# A nanobody against a DUF600 domain-containing protein

The target is a DUF600 domain-containing protein from Eubacteriales.

Target sequence: MYNITQEMKNKIQEMDEKIFKQWDYLKKAIPRIIHWSKKNNCKIYNIECVAQFGMSVDIYIFYKTDKELNIYKESNIIDLTKEAVMNILTEIGYVEEFNDKVRFSFDSDENVQRKYLGNYGLRLHDD

Starting nanobody, numbered sequentially along the chain: DVQLVESGGGLVQPGGSLRLSCAASESIASIPQLAWYRQGPGEQRELVAVISEDGLMSYADSVKGRFTISRDNAKNMVYLLMSNLRPEDTAVYYCNRNPDSPWGQGTQVTVSS

The two are predicted to dock like this:
């Protein structure tokens, strides 16, 4: 069947609207998260968000080096970063609109380069 | 306007892997979203994975941890990497921008021993 019914189109469009709204919040949050990290001397090198249709989001935070990651894991920086992300998501209205079902993962760009040859998609797939 | 052609399907055993490809006739760099859909035998077409122009991703719960969508704007390609395939993943897979855009013929994935 090459075409889909109008009812199926409507259902897909309703899901797309939720996905786009979720992404709009995440796009607003990411620059604020990065800014916070720079101000607090725990600069994030890269951040990836992987959402699910069902309502959750996984937030992957990558520091540039293994050394930075290890230092931050031995201090309260990881907990402060999680708290900052949740505060930002709350302030912009994301938590009220959706939920607070956020899972965090912390890694380094060096690990991505070493184990995945720089392919972030493969790193996210392997989680 | 943009033509999207799916390929890479085939017959695979349960637990196997496949990578589906979606070749675009024009630049995809500014397309806000690209998605993979699938339609199993006797079923309605369903959204499987979506990726934004900025690389944000969203997945159906049924494929969590097994499928990865990606886009390569330089090659005008969208991919779906499928791992740990199950018989219920058997479907024709389609790449599209939105449900109002013309559909391609899709690519058949069959997971069977």
């Amino acid at each position: 069947m090459y075409n889909i019914t109008q009812e199926m189109k409507n259902k897909i469009q309703e899901m797309d609207e939720k996905i786009f709204k979720q992404w709009d919040y995440l796009k607003k949050a990411i620059p604020r998260i990065i800014h916070w990290s720079k101000k607090n001397n725990c600069k994030i090198y890269n951040i990836e968000c992987v959402a699910q249709f069902g309502m959750s989001v996984d937030i992957y935070i990558f520091y540039k080096t293994d050394k930075e990651l290890n230092i931050y894991k031995e201090s309260n920086i990881i907990d402060l970063t999680k708290e900052a992300v949740m505060n930002i998501l709350t302030e912009i209205g994301y938590v009220e609109e959706f939920n607070d079902k956020v899972r965090f993962s912390f890694d380094s760009d060096e690990n991505v380069q070493r184990k995945y040859l720089g392919n972030y998609g493969l790193r996210l797939h392997d989680d | 306007d943009v033509q999207l052609v799916e390929s890479g399907g085939g017959l695979v055993q349960p637990g196997g892997s496949l990578r589906l490809s979606c070749a675009a006739s024009e630049s995809i760099a500014s397309i806000p979203q690209l998605a993979w859909y699938r339609q199993g035998p006797g079923e309605q077409r369903e959204l499987v994975a979506v990726i934004s122009e900025d690389g944000l991703m969203s997945y159906a719960d049924s494929v969590k941890g097994r499928f990865t969508i990606s886009r390569d704007n330089a090659k005008n390609m969208v991919y779906l990497l499928m791992s740990n395939l199950r018989p219920e993943d058997t479907a024709v897979y389609y790449c599209n921008r939105n449900p109002d855009s013309p559909w391609g013929q899709g690519t058949q994935v069959t997971v069977s021993s």

Every structure and binding outcome here comes from computation, and none has been measured.

## CDR2 and the surface around the target's W23

The first mutant carries S58L in the nanobody's CDR2, where serine packs against the target's I19, W23, A51 and F53. Predicted binding is much weaker than for the template, meaning the best design so far. No reliable bound structure emerges, perhaps because branched leucine fits poorly between the target's helix and strand.

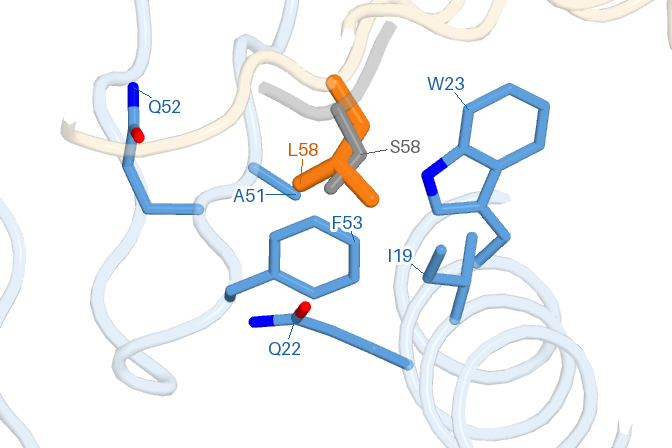
S58L beside the target's I19, W23, A51 and F53, with the old side chain gray, the new one orange and target residues blue. Dashes in these pictures mark polar contacts in a single prediction; only those that persist from model to model count as bonds in the text.

The next mutant combines S52T and L56H in CDR2. Both original residues rest on the target's W23, and L56 also reaches K27. The pair is predicted to be very harmful, and the binding mode becomes uncertain. Either threonine's extra methyl or histidine's polarity could disturb the packing on W23.

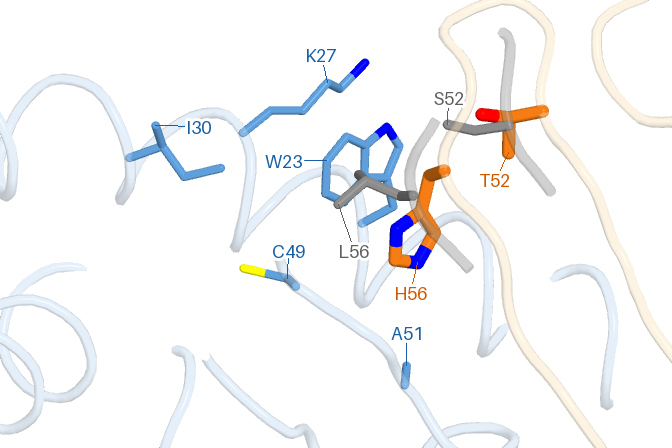
S52T and L56H near the target's W23, K27 and I30.

S58N puts an amide in place of the serine hydroxyl near the target's I19, W23, A51 and F53. Predicted binding is far weaker. Asparagine hydrogen-bonds to the target's Q22 and the backbone of Q52 and F53, but loses W23, which the nanobody's Q33 now touches. The new bonds apparently do not repay that rearrangement.

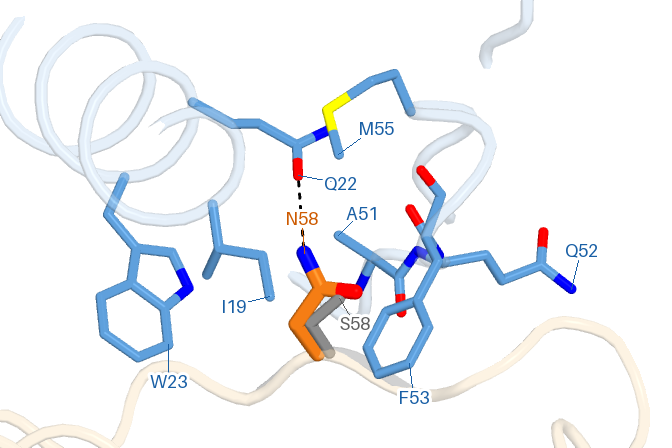
S58N among the target's I19, Q22, W23, Q52 and F53.

S58V gives the same site, between the target's W23 and F53, a small hydrophobic residue. It is predicted to be very harmful, with no dependable placement of the nanobody. Even modest branching may be awkward here, or the hydroxyl may matter. The starting design remains the template.

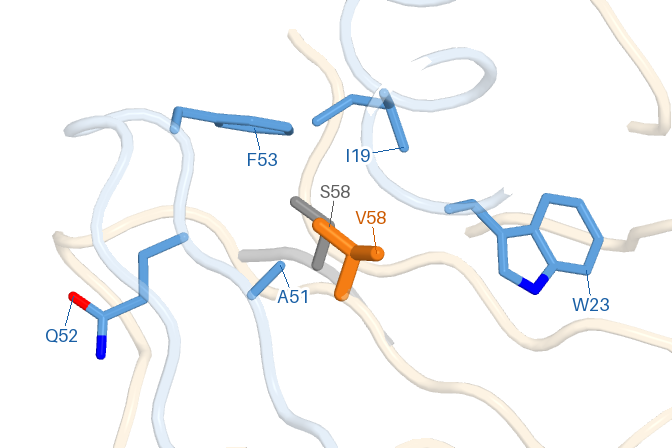
S58V beside the target's I19, W23, A51 and F53.

## CDR1 and CDR2 along the target's helix and strand

Q33R in CDR1 comes with I51V in CDR2. Q33 packs on the target's F20, while I51 only grazes W23. Predicted binding is much stronger, and this mutant becomes the template. R33 keeps F20 and adds packing and a salt bridge with the target's D16, while V51 stays marginal. The charge pair is the likeliest cause, although neither substitution is tested alone.

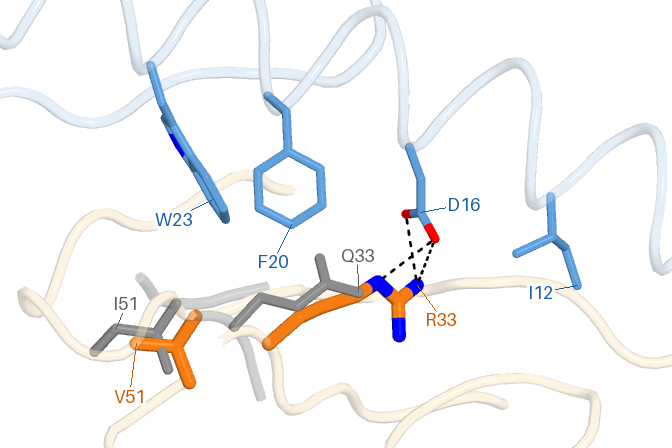
Q33R and I51V with the target's D16, F20 and W23.

R33D is paired with Y59K. R33 engages the target's D16 and F20, and Y59 in CDR2 packs on the target's V50 while its backbone bonds to A51 and F53. Predicted binding is far weaker. K59 retains tyrosine's contacts, but D33 keeps only F20. Trading a salt bridge for a like charge near D16 plausibly explains much of the loss.

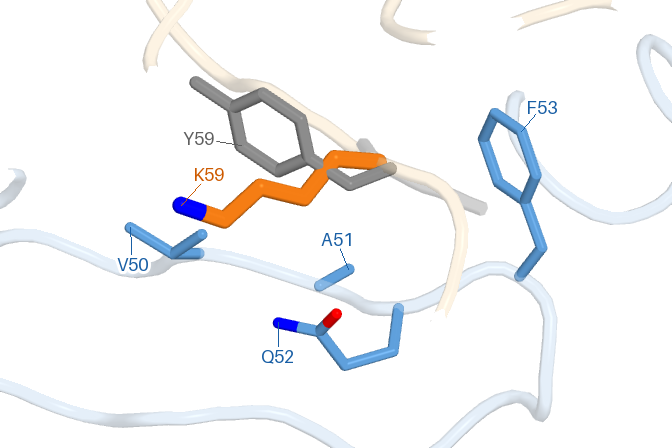
Y59K beside the target's V50, A51 and F53.

The next mutant adds P32V and S58N to the template. P32 in CDR1 scarcely reaches the target's F20, and S58 contacts I19, W23, A51 and F53. The combination is predicted to be harmful. V32 now packs on F20, while N58 again exchanges W23 for hydrogen bonds nearby. Given its earlier result alone, asparagine is the main suspect.

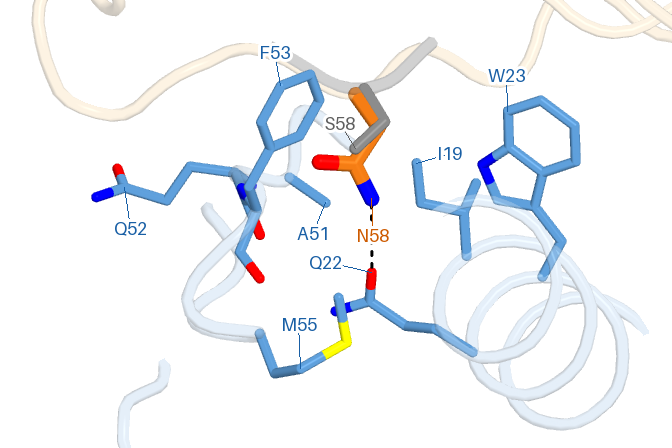
S58N with the target's I19, Q22, W23, Q52 and F53.

R33S and S52E replace the arginine paired with the target's D16 and the serine lying on W23. Predicted binding is much weaker, and the complex cannot be modelled with confidence. Serine cannot form the salt bridge, and glutamate would bring a charge against an aromatic ring, so both may contribute.

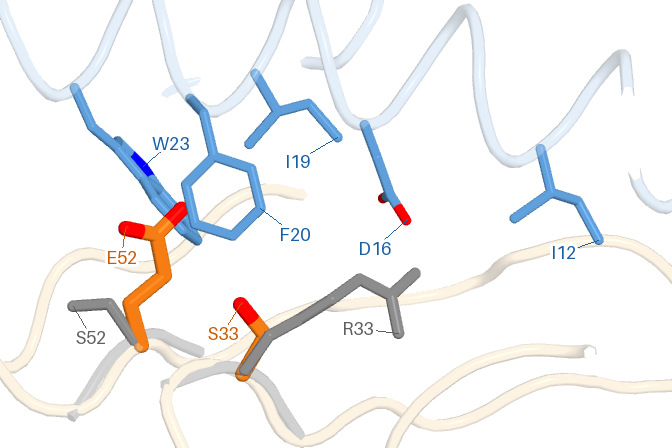
R33S and S52E laid onto the template's pose, near the target's D16, F20 and W23.

V50D and D54W both alter CDR2. The nanobody's V50 lies against the target's hydrophobic surface at W23, and D54 forms a salt bridge with K27. Together they are predicted to be very harmful, leaving no trustworthy bound structure. Burying aspartate is probably costly, though the bulky tryptophan could share the blame.

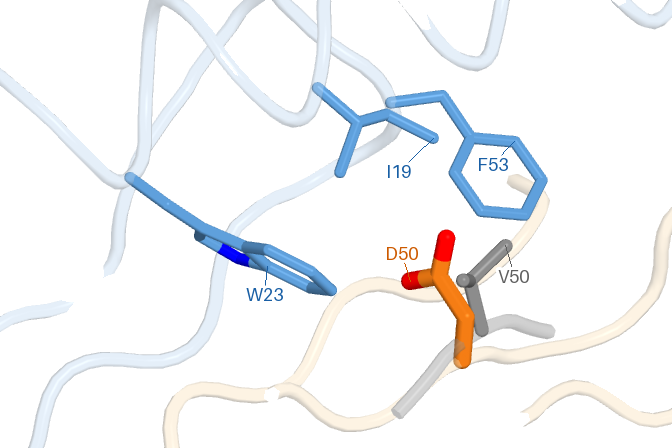
V50D beside the target's I19, W23 and F53.

P32I and Y59F change the proline at the fringe of the target's F20 and the tyrosine on the target's V50. Predicted binding is weaker. Both new residues keep essentially the old contacts, but hydrogen bonds from the nanobody's D61 to the target's G54 and from T68 to H125 disappear. A subtle shift of the framework may be responsible.

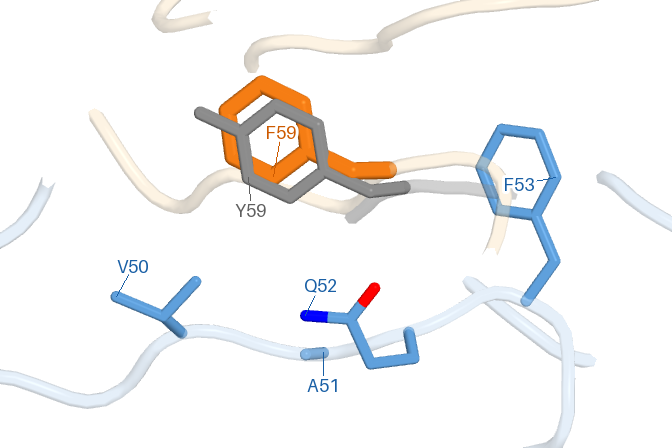
Y59F beside the target's V50, A51 and F53.

R33Q with S58N restores the starting glutamine at the contact with the target's D16 and F20, and replaces the serine against W23 and F53. For this mutant, predicted binding is far weaker and the pose is unresolved. It combines loss of the salt bridge with a substitution already unfavorable alone, so the template stays.

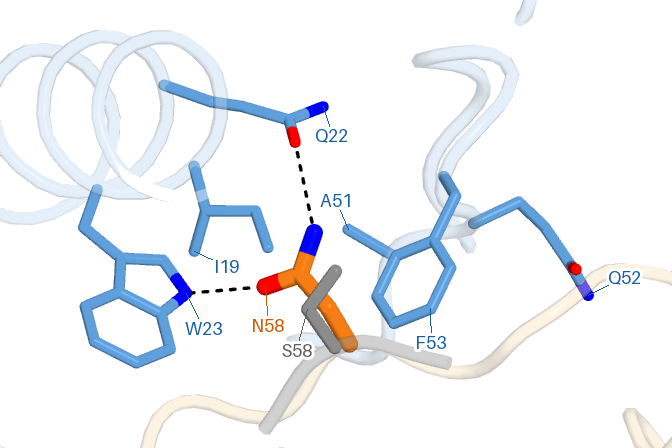
S58N near the target's I19, Q22, W23 and F53.

## The backbone pairing at the target's A51 and its surroundings

Y59H is a single substitution at the residue that packs on the target's V50 and pairs with the backbone of A51 and F53. It is predicted to be helpful and joins the template. Histidine preserves the backbone bonds and gives up the V50 packing, while the nanobody's D61 gains a hydrogen bond to the backbone of the target's F53. The smaller ring may let this segment settle more favorably.

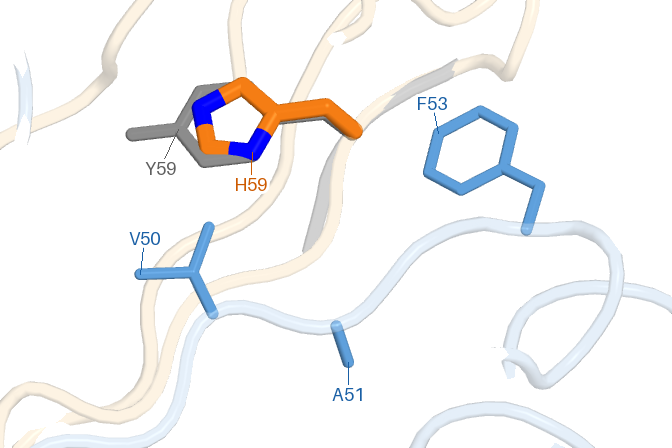
Y59H beside the target's V50, A51 and F53.

S58F places an aromatic ring where serine meets the target's I19, W23, A51 and F53. Predicted binding is weaker. Phenylalanine keeps those contacts and adds Q22, but the nanobody's L56 leaves the target's K27 for C49, and P99 loses its packing on K9. A large residue can thus be accommodated, seemingly at the price of displacing other contacts.

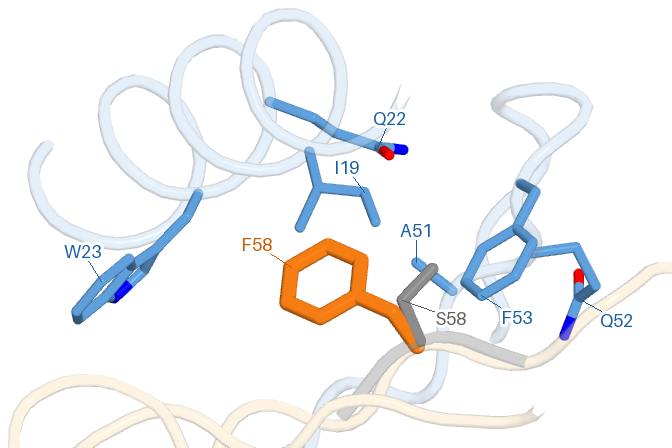
S58F among the target's I19, Q22, W23, A51 and F53.

V50M and V51W enlarge adjacent CDR2 residues. In this template, the nanobody's V50 touches the target's I19 and W23, and V51 only brushes W23. The pair is predicted to be harmless but no better, and is not kept. M50 adds the target's F20, though R33 loses its packing on D16. W51 remains peripheral, suggesting that its side chain points away from the interface.

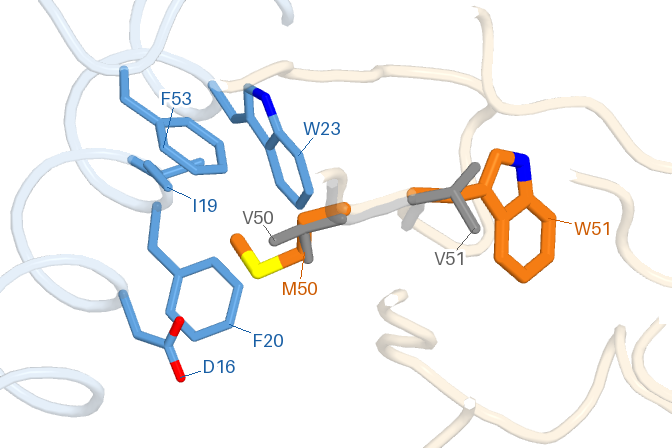
V50M and V51W near the target's I19, F20 and W23.

## The loops facing the target's helix from F20 to I30

D54G and L56W change the aspartate that pairs with the target's K27 and the leucine on W23 and K27. Predicted binding is stronger, and both substitutions enter the template. G54 makes no lasting contact, but W56 spreads across the target's W23, L26, K27, I30 and C49. Broader hydrophobic burial probably outweighs the lost salt bridge, and glycine may ease the turn, though their shares cannot be separated.

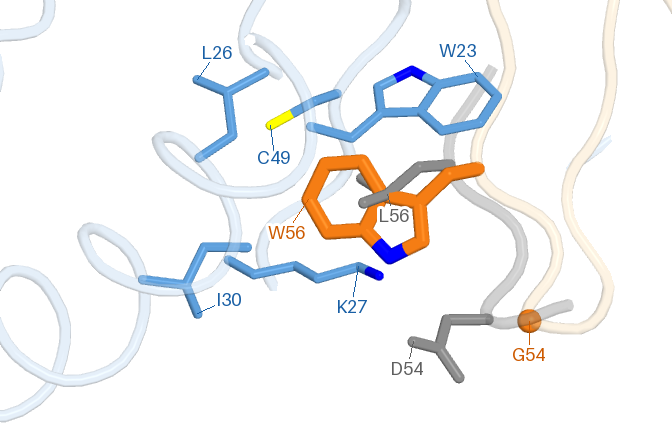
D54G and L56W with the target's W23, L26, K27, I30 and C49.

P32R accompanies S52A, replacing the proline that skims the target's F20 and the serine on W23. Predicted binding is about the same, so the template is unchanged. R32 packs on F20, and A52 touches both F20 and W23. The serine hydroxyl appears dispensable here, and extra contact with F20 brings no evident gain.

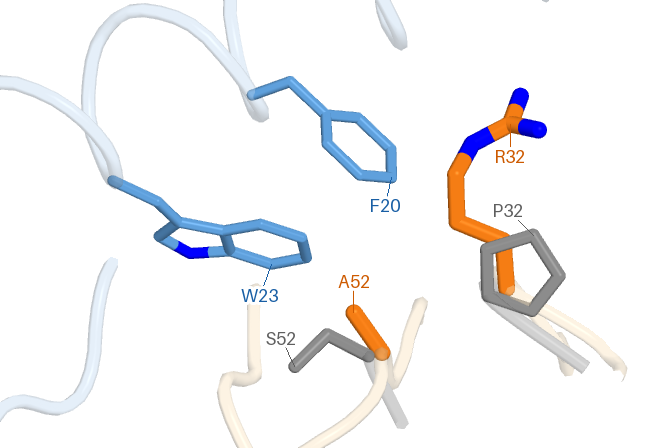
P32R and S52A beside the target's F20 and W23.

R33W and S58E replace the partner of the target's D16 and the serine between W23 and F53. They are predicted to be very harmful, and no convincing complex forms in the model. Tryptophan cannot supply the salt bridge, and glutamate would put a charge into a largely hydrophobic site. Either could account for the result.

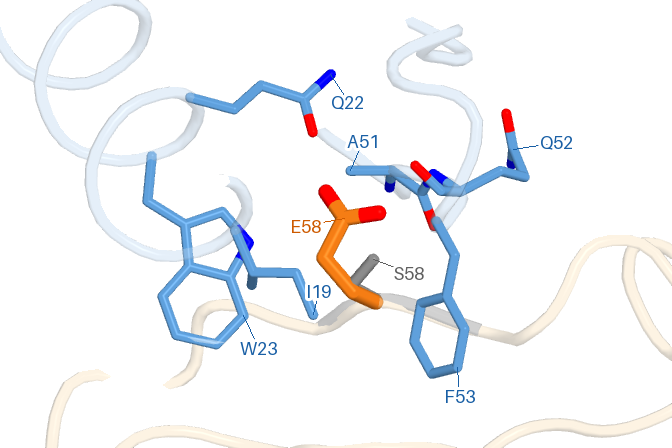
S58E laid onto the template's pose, among the target's I19, W23, A51 and F53.

V50L lengthens the nanobody residue that now rests on the target's W23 and F53. The substitution is predicted to be harmless, without a gain, and is not carried forward. Leucine keeps both contacts and adds I19, suggesting some spare room for hydrophobic side chains.

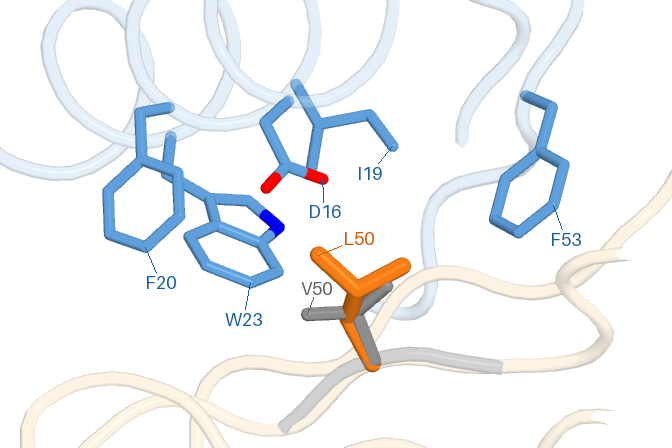
V50L beside the target's I19, W23 and F53.

## The complete interface

The best design carries Q33R, I51V, D54G, L56W and Y59H. Its interface is modelled with confidence, and its predicted binding is much stronger than that of the starting nanobody.

Final sequence: DVQLVESGGGLVQPGGSLRLSCAASESIASIPRLAWYRQGPGEQRELVAVVSEGGWMSHADSVKGRFTISRDNAKNMVYLLMSNLRPEDTAVYYCNRNPDSPWGQGTQVTVSS

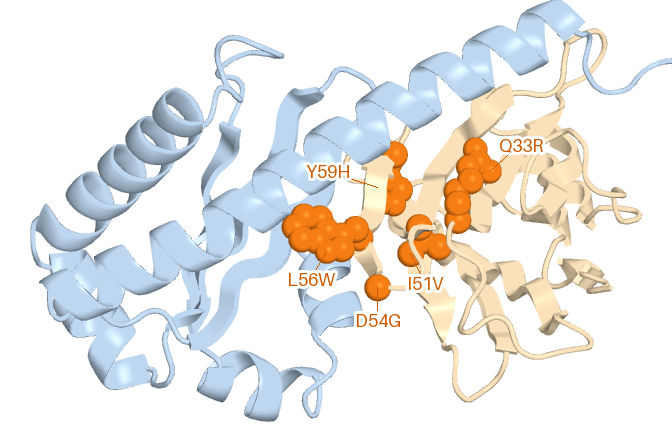
The final complex, with the target pale blue, the nanobody pale orange and side chains that differ from the start as orange spheres.

The predictions favor a CDR2 that covers the target's W23 while the backbone of nanobody residues 57 and 59 pairs with the target around A51 and F53. They favor a hydrophobic residue at nanobody position 50, a small serine or alanine at 52, and tryptophan at 56, together with glycine at 54, to reach the target's L26, I30 and C49. Histidine is the preferred residue tried at 59. In CDR1, arginine at 33 complements the target's D16.

Unchanged residues complete the modelled interface. The nanobody's L47 and A60 lie on the target's F53, and its T68, L81 and S83 meet H125. In CDR3, P99 packs on the target's I12 and D100 pairs with K9.

The predictions argue most consistently against replacing the nanobody's S58, even with residues that make more contacts. Every mutant that removes R33 or places an acid at 50, 52 or 58 also has much weaker predicted binding, although each includes a second substitution.